# Nanobody mutations at the surface of an Alteromonas DUF5675 protein

The surface covered by this nanobody, on a DUF5675 domain-containing protein from Alteromonas, consisted mostly of loops, with a few strand residues. It mixed polar side chains, prolines and accessible backbone groups.

Target sequence: MKLWLNRLSTDNQGTPGHLFLGPWTAHTLELPWRDNQPNISCIPAGEYPIRLVKTRKPIGGRSHLYLIENVPGRTSILFHAGTFAGNKDEGFKTSVLGCVLTGYRTGSYQNQRAIFDTRRAVGDMLAILGGKPSTLIITNGWEKTHD

Starting nanobody: QVQLQESGGGLVMTGGSLRLSCAVSGRISDSLVMAWFRQAPGKEREFVSGMTWKTGTSYSADSVKDRFTISRDKTKNTVYLQMNSLKPEDTAVYYCAANYPDSYTEGGGYSSYNYWGQGTQVTVSS

A model of the two together, with the target as the first chain:
């Protein structure tokens, strides 16, 4: 199976995107693109193997989550539930240090871009993938529409 | 645990090249992640380039991506930073760093670099 994450834009309130897995779709939210800096940036666009792993502690109510592998200079990049992915250096909130938040709705919460219904979306993604290894393709949509 | 030692720094003219080396010893596993950071005087340490030990998959920061290349030689347990077309703004102490990925994260995506070399000075003069 292949997942496609197409990122729409990037700014201090995060990097929103669309995630596609066959007919299933969801929204994503990641940290701003800040040059792959650890704990600050979303990960580079490209192609990555993904696999199911067990975490030491539950994240968003789950201990089994998909890990994005082969990320240069980064570790523990997961798909999981959460609300914010803002630039902390500019005073915005974040639930992640590089992971991909996945949810069915986007909007505003506490005056910041947020993603919602994330536990259900992550659960549905897990069910569709069935614990099997897969491939993730990440594209930066702003690089194609920059006029 | 691993130990890291950089070498290959020095003084070079603008437009020149250097190759930095990082000797890696101790417990090396395929899960190891490597990076180069740099710190100029009065500035915060910044990410320069990173790679996975297993596959050699790499990324270099935009400011250096067409000039600097990270690589490794598994037989020598050594990581390299090839630095070409050097500019005065590349002047800094360069650090080799390493971590192990784990299956645990509280905030997702935490990349803790727990092992650092001592640093090597690179000075680019006009």
């Amino acid at each position: 199976m292949k997942l496609w994450l197409n990122r729409l834009s990037t700014d201090n309130q995060g990097t929103p995107g669309h995630l596609f897995l066959g007919p299933w779709t969801a929204h994503t939210l990641e940290l701003p693109w800040r040059d792959n800096q650890p704990n600050i940036s979303c990960i580079p666009a490209g192609e990555y193997p993904i696999r199911l792993v067990k975490t030491r502690k539950p994240i968003g109510g789950r201990s089994h989550l998909y890990l994005i592998e082969n990320v240069p200079g980064r570790t523990s990049i997961l798909f999981h539930a959460g609300t914010f992915a803002g630039n902390k250096d500019e005073g915005f909130k974040t639930s992640v240090l590089g992971c991909v938040l996945t949810g069915y709705r986007t909007g505003s919460y506490q005056n910041q871009r947020a993603i919602f219904d994330t536990r259900r979306a992550v659960g549905d993604m897990l069910a569709i993938l069935g614990g099997k290894p897969s491939t993730l393709i990440i594209t930066n949509g702003w690089e194609k529409t920059h006029d | 645990q691993v130990q890291l030692q950089e070498s290959g720094g020095g003084l070079v003219m603008t437009g020149g090249s250097l190759r930095l080396s990082c000797a890696v010893s101790g417990r090396i596993s395929d899960s190891l992640v490597m990076a180069w950071f740099r710190q100029a005087p009065g500035k915060e340490r910044e990410f320069v380039s990173g790679m996975t030990w297993k596959t050699g998959t790499s990324y270099s920061a935009d400011s250096v991506k067409d000039r600097f290349t990270i690589s490794r030689d598994k037989t020598k347990n050594t990581v390299y930073l090839q630095m070409n077309s050097l500019k005065p703004e590349d002047t800094a102490v360069y650090y080799c760093a390493a971590n192990y990925p784990d299956s645990y994260t509280e905030g997702g995506g935490y990349s803790s670099y727990n092992y650092w070399g001592q640093g090597t000075q690179v000075t680019v003069s006009s």

All structures and outcomes here were computed, and none was tested experimentally. Each candidate was built from and compared with the best design so far, called the reference. Mutations are always in the nanobody, which is numbered sequentially along its chain.

## G50I

Gly50, in CDR2, only grazed target Pro72 and Gly73. G50I was predicted to destabilize the complex greatly and was discarded. No reliable binding pose emerged, perhaps because a branched side chain needed room that glycine had left free.

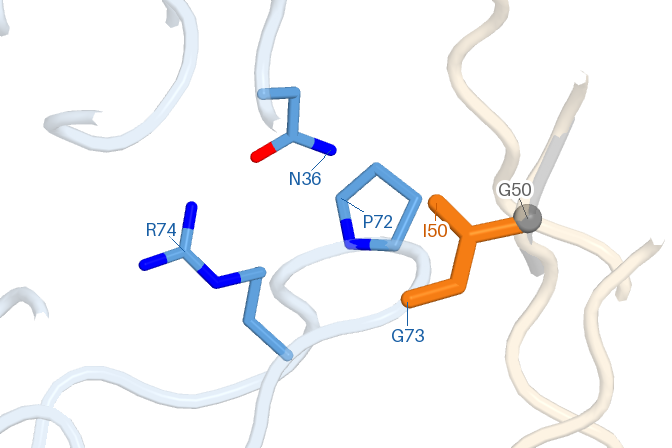
G50I overlaid on the reference pose near Pro72 and Gly73, with the old residue gray, the new orange and target residues blue. Dashes in these pictures mark polar contacts in a single prediction; some don't hold up in repeat predictions, and the text doesn't count them.

## Y59F

Tyr59, in CDR2, lay against target Trp33, Asp35, Asn36, Pro44 and Pro72 and hydrogen-bonded to Asp35. With Y59F, the nanobody became a much weaker predicted binder, so tyrosine stayed. The model could not place this variant confidently. Phenylalanine lacks only the hydroxyl, which suggested that the bond to Asp35 mattered.

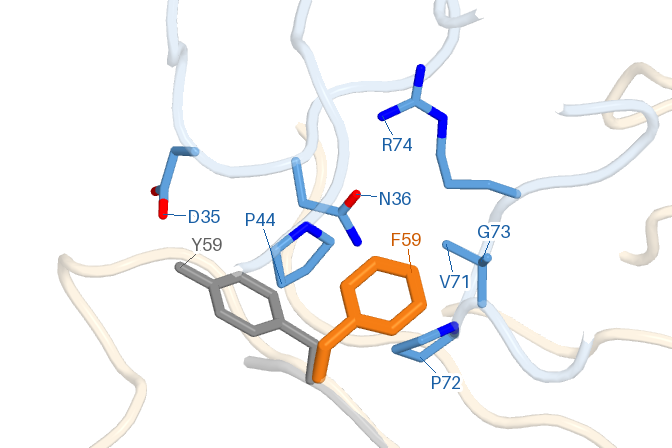
Y59F overlaid on the reference pose near target Asp35, Pro44 and Pro72.

## Y110R

Tyr110, in CDR3, rested on target Asn39 and Leu97, with its backbone hydrogen-bonded to Thr75. Y110R was predicted to strengthen binding greatly and became the reference. Arginine kept the Thr75 bond and Leu97 packing but no longer packed on Asn39, while nanobody Thr55 and Thr57 gained contact with target Asn70. No new salt bridge appeared, so the benefit may have come from better seating of the whole nanobody.

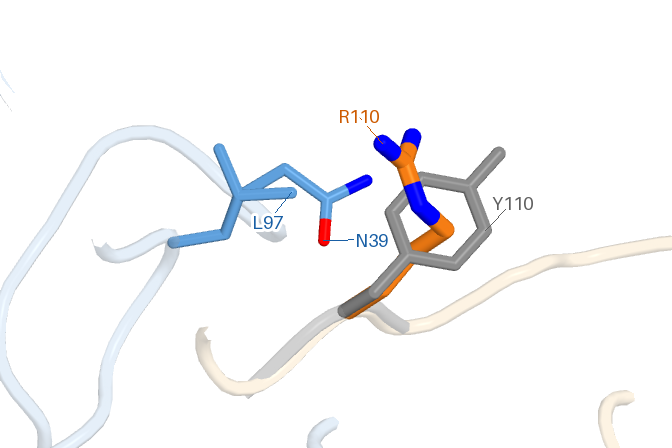
Y110R beside target Asn39 and Leu97.

## T52I

Thr52, in CDR2, packed against target Asn70 and hydrogen-bonded to it. The T52I variant was expected to bind far less avidly than the reference and was dropped. It had no dependable pose. Isoleucine is larger and lacks a hydroxyl, probably a poor match for an asparagine amide.

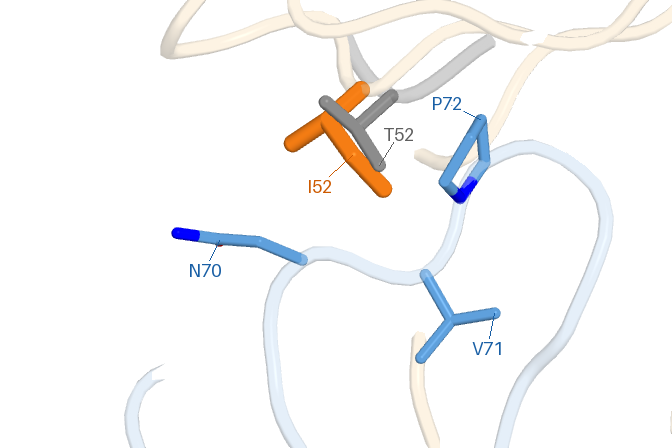
T52I beside target Asn70, Val71 and Pro72.

## Y104L and G109L

In CDR3, Tyr104 leaned on target Val53, while Gly109 skimmed Asn39, Thr75 to Ile77 and Leu97 to Cys99. The model suggested that Y104L with G109L severely hindered recognition, and neither was kept. No convincing pose was found. Leucine may have crowded the site around Gly109, but the two effects could not be separated.

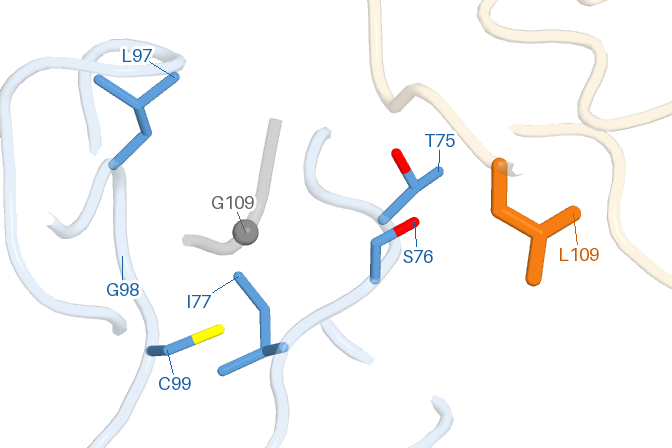
G109L overlaid on the reference pose near target Ser76, Ile77 and Leu97.

## Y104S

Here Tyr104, the CDR3 neighbor of target Val53, was changed alone. With Y104S, the modelled complex seemed much more loosely bound, and tyrosine was retained. Serine touched target Arg56 instead, and probably offered too little surface to replace an aromatic ring.

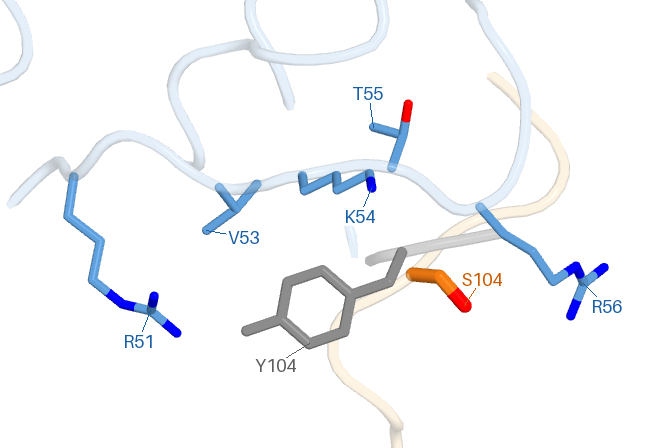
Y104S near target Val53, Lys54 and Arg56.

## Y113Q

Tyr113, in CDR3, packed on target Pro38 and hydrogen-bonded to the Gly73 backbone. Y113Q sharply destabilized the predicted complex and was set aside. Its pose was uncertain. Glutamine can form hydrogen bonds, but presumably lacked the reach and flat face to serve both partners.

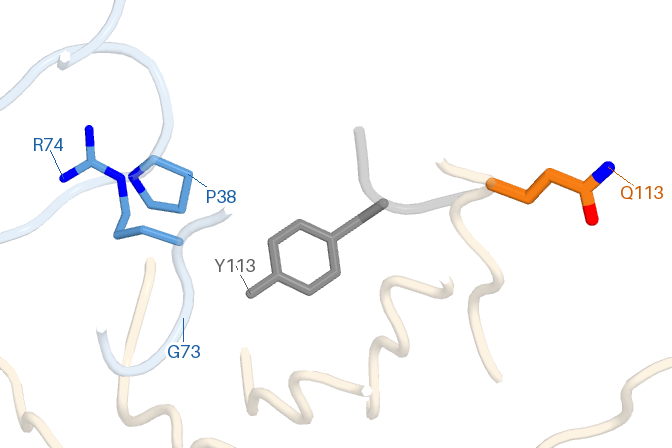
Y113Q overlaid on the reference pose near target Pro38 and Gly73.

## Y59H

Y59H put a smaller, polar ring in place of the CDR2 tyrosine that bonded to target Asp35. The nanobody became a far weaker binder in the model, and the reference stood. Histidine still packed on target Trp33, Asn36, Pro44 and Pro72 but lost Asp35. Elsewhere, nanobody Phe47 gained a backbone hydrogen bond to target Gln37, and nanobody Thr57 stopped packing on Asn70. As with phenylalanine, a ring alone appeared insufficient.

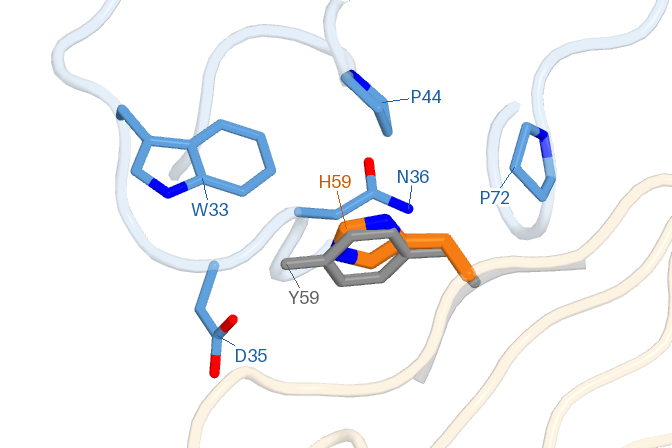
Y59H among target Trp33, Asp35, Asn36, Pro44 and Pro72.

## G109A and R110A

Gly109 sat lightly against the target loops around Ser76 and Leu97, while Arg110 packed on Leu97 and bonded through its backbone to Thr75. Together, G109A and R110A were predicted to weaken binding greatly and were rejected. Both alanines made only glancing contacts, and CDR2 lost packing on target Asn70 and Asp35. The added methyl, the shortened arginine or both could have unseated the nanobody.

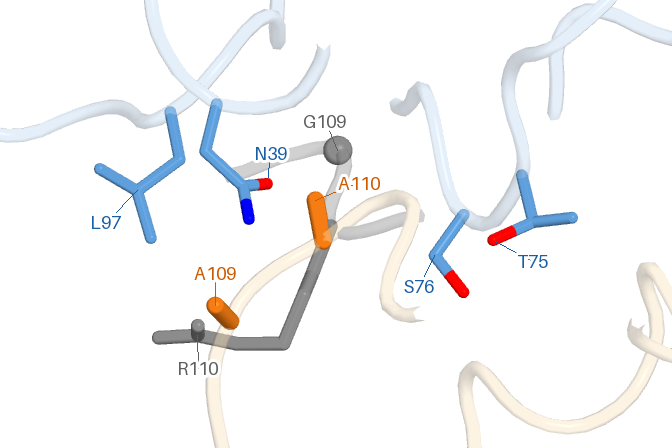
G109A and R110A near target Asn39, Thr75, Ser76 and Leu97, with the reference overlaid on the new pose.

## T55I and S103L

Nanobody Thr55, in CDR2, packed on and hydrogen-bonded to target Asn70, while Ser103, in CDR3, brushed the target's own Thr55. The variant with T55I and S103L was expected to bind less avidly than the reference and was not kept. Leu103 gained packing on target Val53, Thr55 and Leu67, but Ile55 hardly reached Asn70. Other losses included a backbone bond from nanobody Gly108 to target Cys99. The lost polar contacts may have outweighed the new hydrophobic ones, though neither mutation was tried alone.

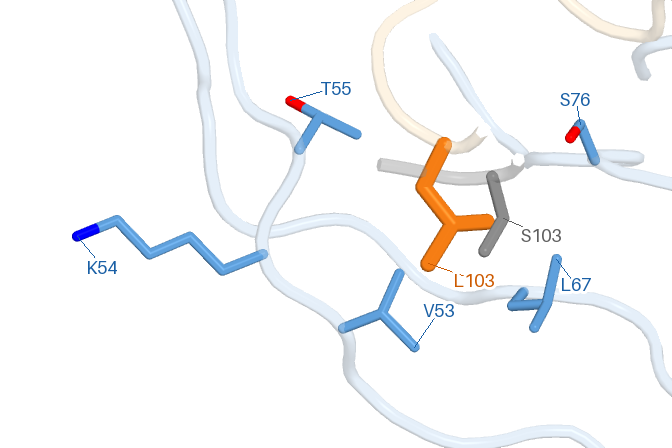
S103L beside target Val53, Thr55 and Leu67.

## T105A

Thr105, in CDR3, lightly touched target Arg56 and Lys57. The model suggested that T105A hindered recognition, so threonine remained. Alanine grazed target Arg56, Ser76 and Leu78, and nanobody Thr57 lost its packing on Asn70. These small changes did not clearly explain the result.

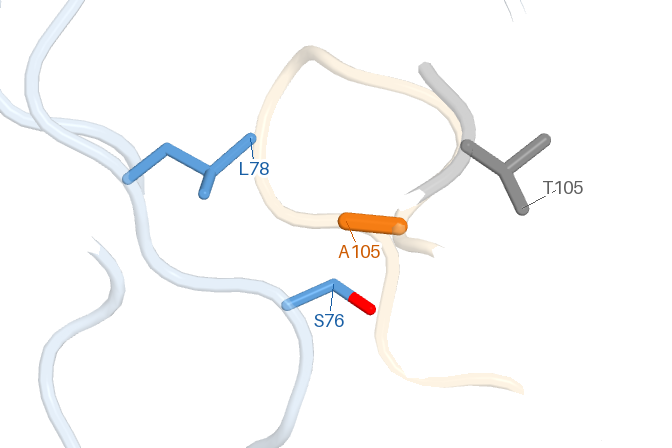
T105A near target Ser76 and Leu78, with the reference overlaid on the new pose.

## T57N

Thr57, in CDR2, hydrogen-bonded to target Asn70 and packed on both Asn70 and Pro72. With T57N, the predicted complex seemed more tightly bound, and this candidate became the reference. Asparagine packed on Asn70 and bonded to its backbone, although packing on Pro72 was lost, as was that of nanobody Phe47 on Gln37. The longer amide side chain may have offered better hydrogen-bond geometry.

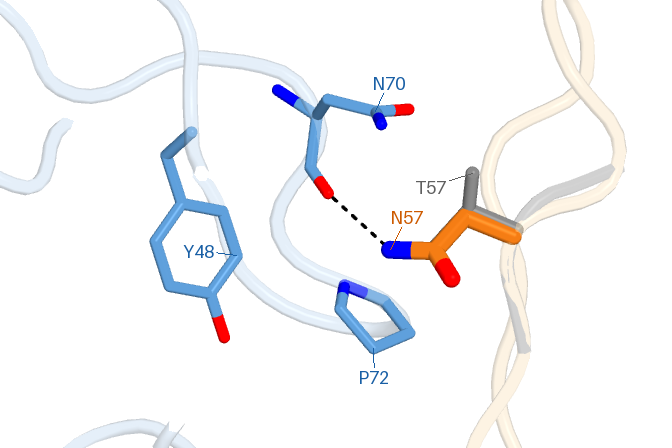
T57N beside target Tyr48, Asn70 and Pro72.

## Y104R and G109V

Tyr104 now rested on target Thr55 and Ser76, and Gly109 still skimmed the loops around Ser76 and Leu97. Y104R with G109V was computed to destabilize the complex severely, and both were discarded. No trustworthy pose resulted. Either the loss of the ring or branching at position 109 could have been responsible.

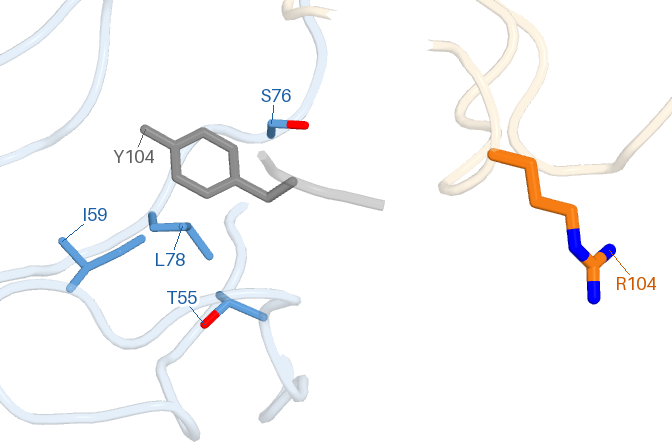
Y104R overlaid on the reference pose near target Thr55, Ile59, Ser76 and Leu78.

## Y59I

Tyr59 still spanned its five target partners, including its hydrogen-bond partner Asp35. Once Y59I was introduced, the nanobody became a much weaker predicted binder, so the mutation was dropped. Isoleucine packed only on target Pro44 and Pro72. New framework contacts, from Phe37 to target Pro38 and Phe47 to Gln37, apparently could not replace the ring and hydroxyl.

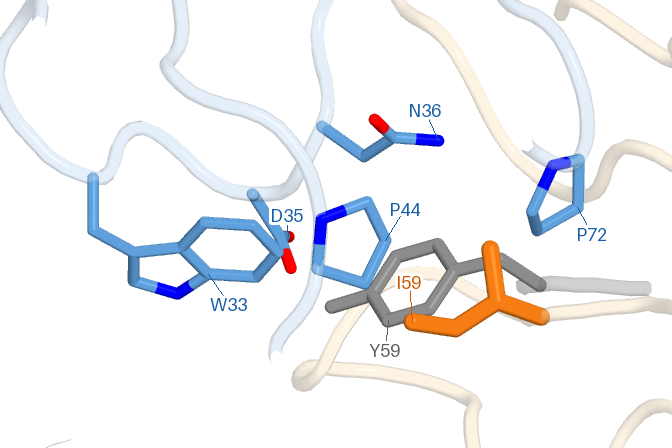
Y59I near target Trp33, Asp35, Pro44 and Pro72.

## G109P

Gly109, close to target Ser76 and Leu97, was now mutated alone. G109P was predicted to weaken binding drastically, and glycine stayed. The model settled on no confident arrangement. Proline adds bulk, restricts the backbone and removes its NH, any of which could have disrupted the backbone pairing with Ser76 seen in the starting design.

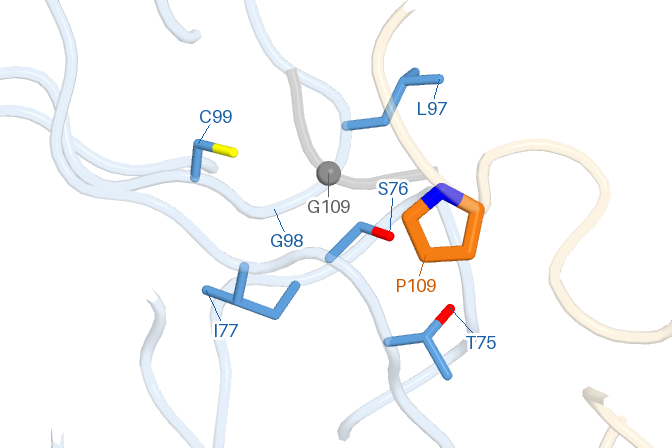
G109P overlaid on the reference pose near target Thr75, Ser76 and Leu97.

## N99I and S103R

In CDR3, Asn99 packed on and hydrogen-bonded to target Thr75, and Ser103 lay against target Arg56. The variant with N99I and S103R was expected to bind more avidly than the reference and replaced it. Ile99 kept the packing without the bond, and Arg103 had no persistent target contact. Nanobody Tyr104 moved from Ser76 to Arg56, while Thr105 traded packing on Arg56 for a backbone bond to it and packed on Ser76. Nanobody Pro101 lost contact with Thr75. The loop may have settled more favorably, but neither mutation could be credited alone.

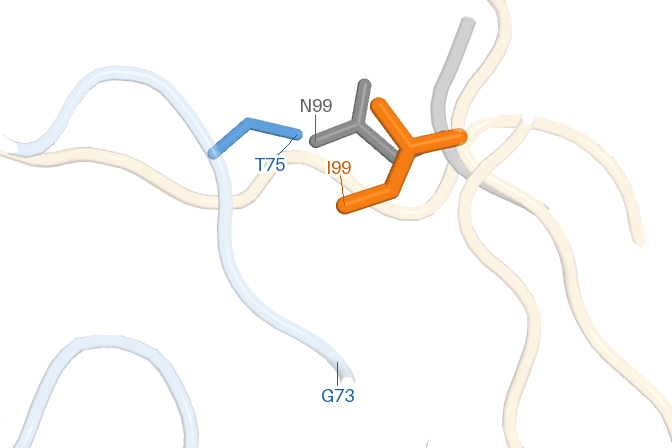
N99I beside target Gly73 and Thr75.

## The final design

The best design carried T57N, N99I, S103R and Y110R. It had a confidently modelled interface and was predicted to bind far better than the starting nanobody.

Final sequence: QVQLQESGGGLVMTGGSLRLSCAVSGRISDSLVMAWFRQAPGKEREFVSGMTWKTGNSYSADSVKDRFTISRDKTKNTVYLQMNSLKPEDTAVYYCAAIYPDRYTEGGGRSSYNYWGQGTQVTVSS

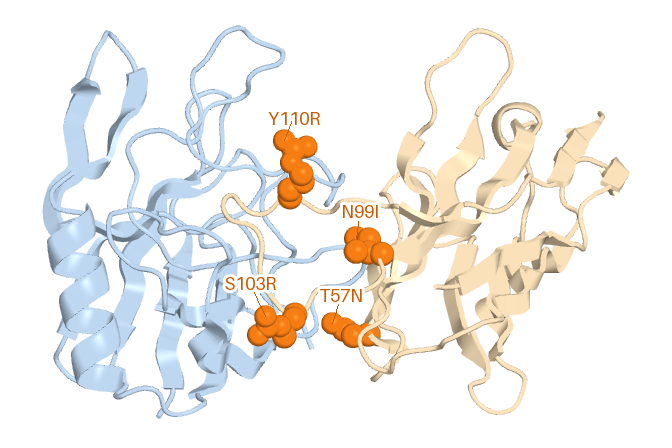
The final complex, with the target pale blue, the nanobody pale orange and the changed side chains as orange spheres.

## What this target wants from a binder

In CDR2, the predictions favored tyrosine at 59, whose ring covered the target patch around Trp33 and Pro72 and which bonded to Asp35. They also favored small polar residues facing target Asn70: threonine at 52, asparagine at 57 and, less certainly, threonine at 55.

In CDR3, much of the modelled interface ran through backbone hydrogen bonds from positions 108 to 111 to target Asn39, Thr75, Ser76, Leu97 and Gly98. The predictions favored glycine at 109, arginine at 110, threonine at 105 and tyrosine at 104 and 113. Nanobody Glu106 formed a salt bridge with target Arg56 but was never varied, and Ile99 and Arg103 were supported only as a pair.

The predictions argued against bulk at Gly50 or Gly109, against replacing the interface tyrosines at 59, 104 and 113, and against hydrophobic side chains facing target Asn70.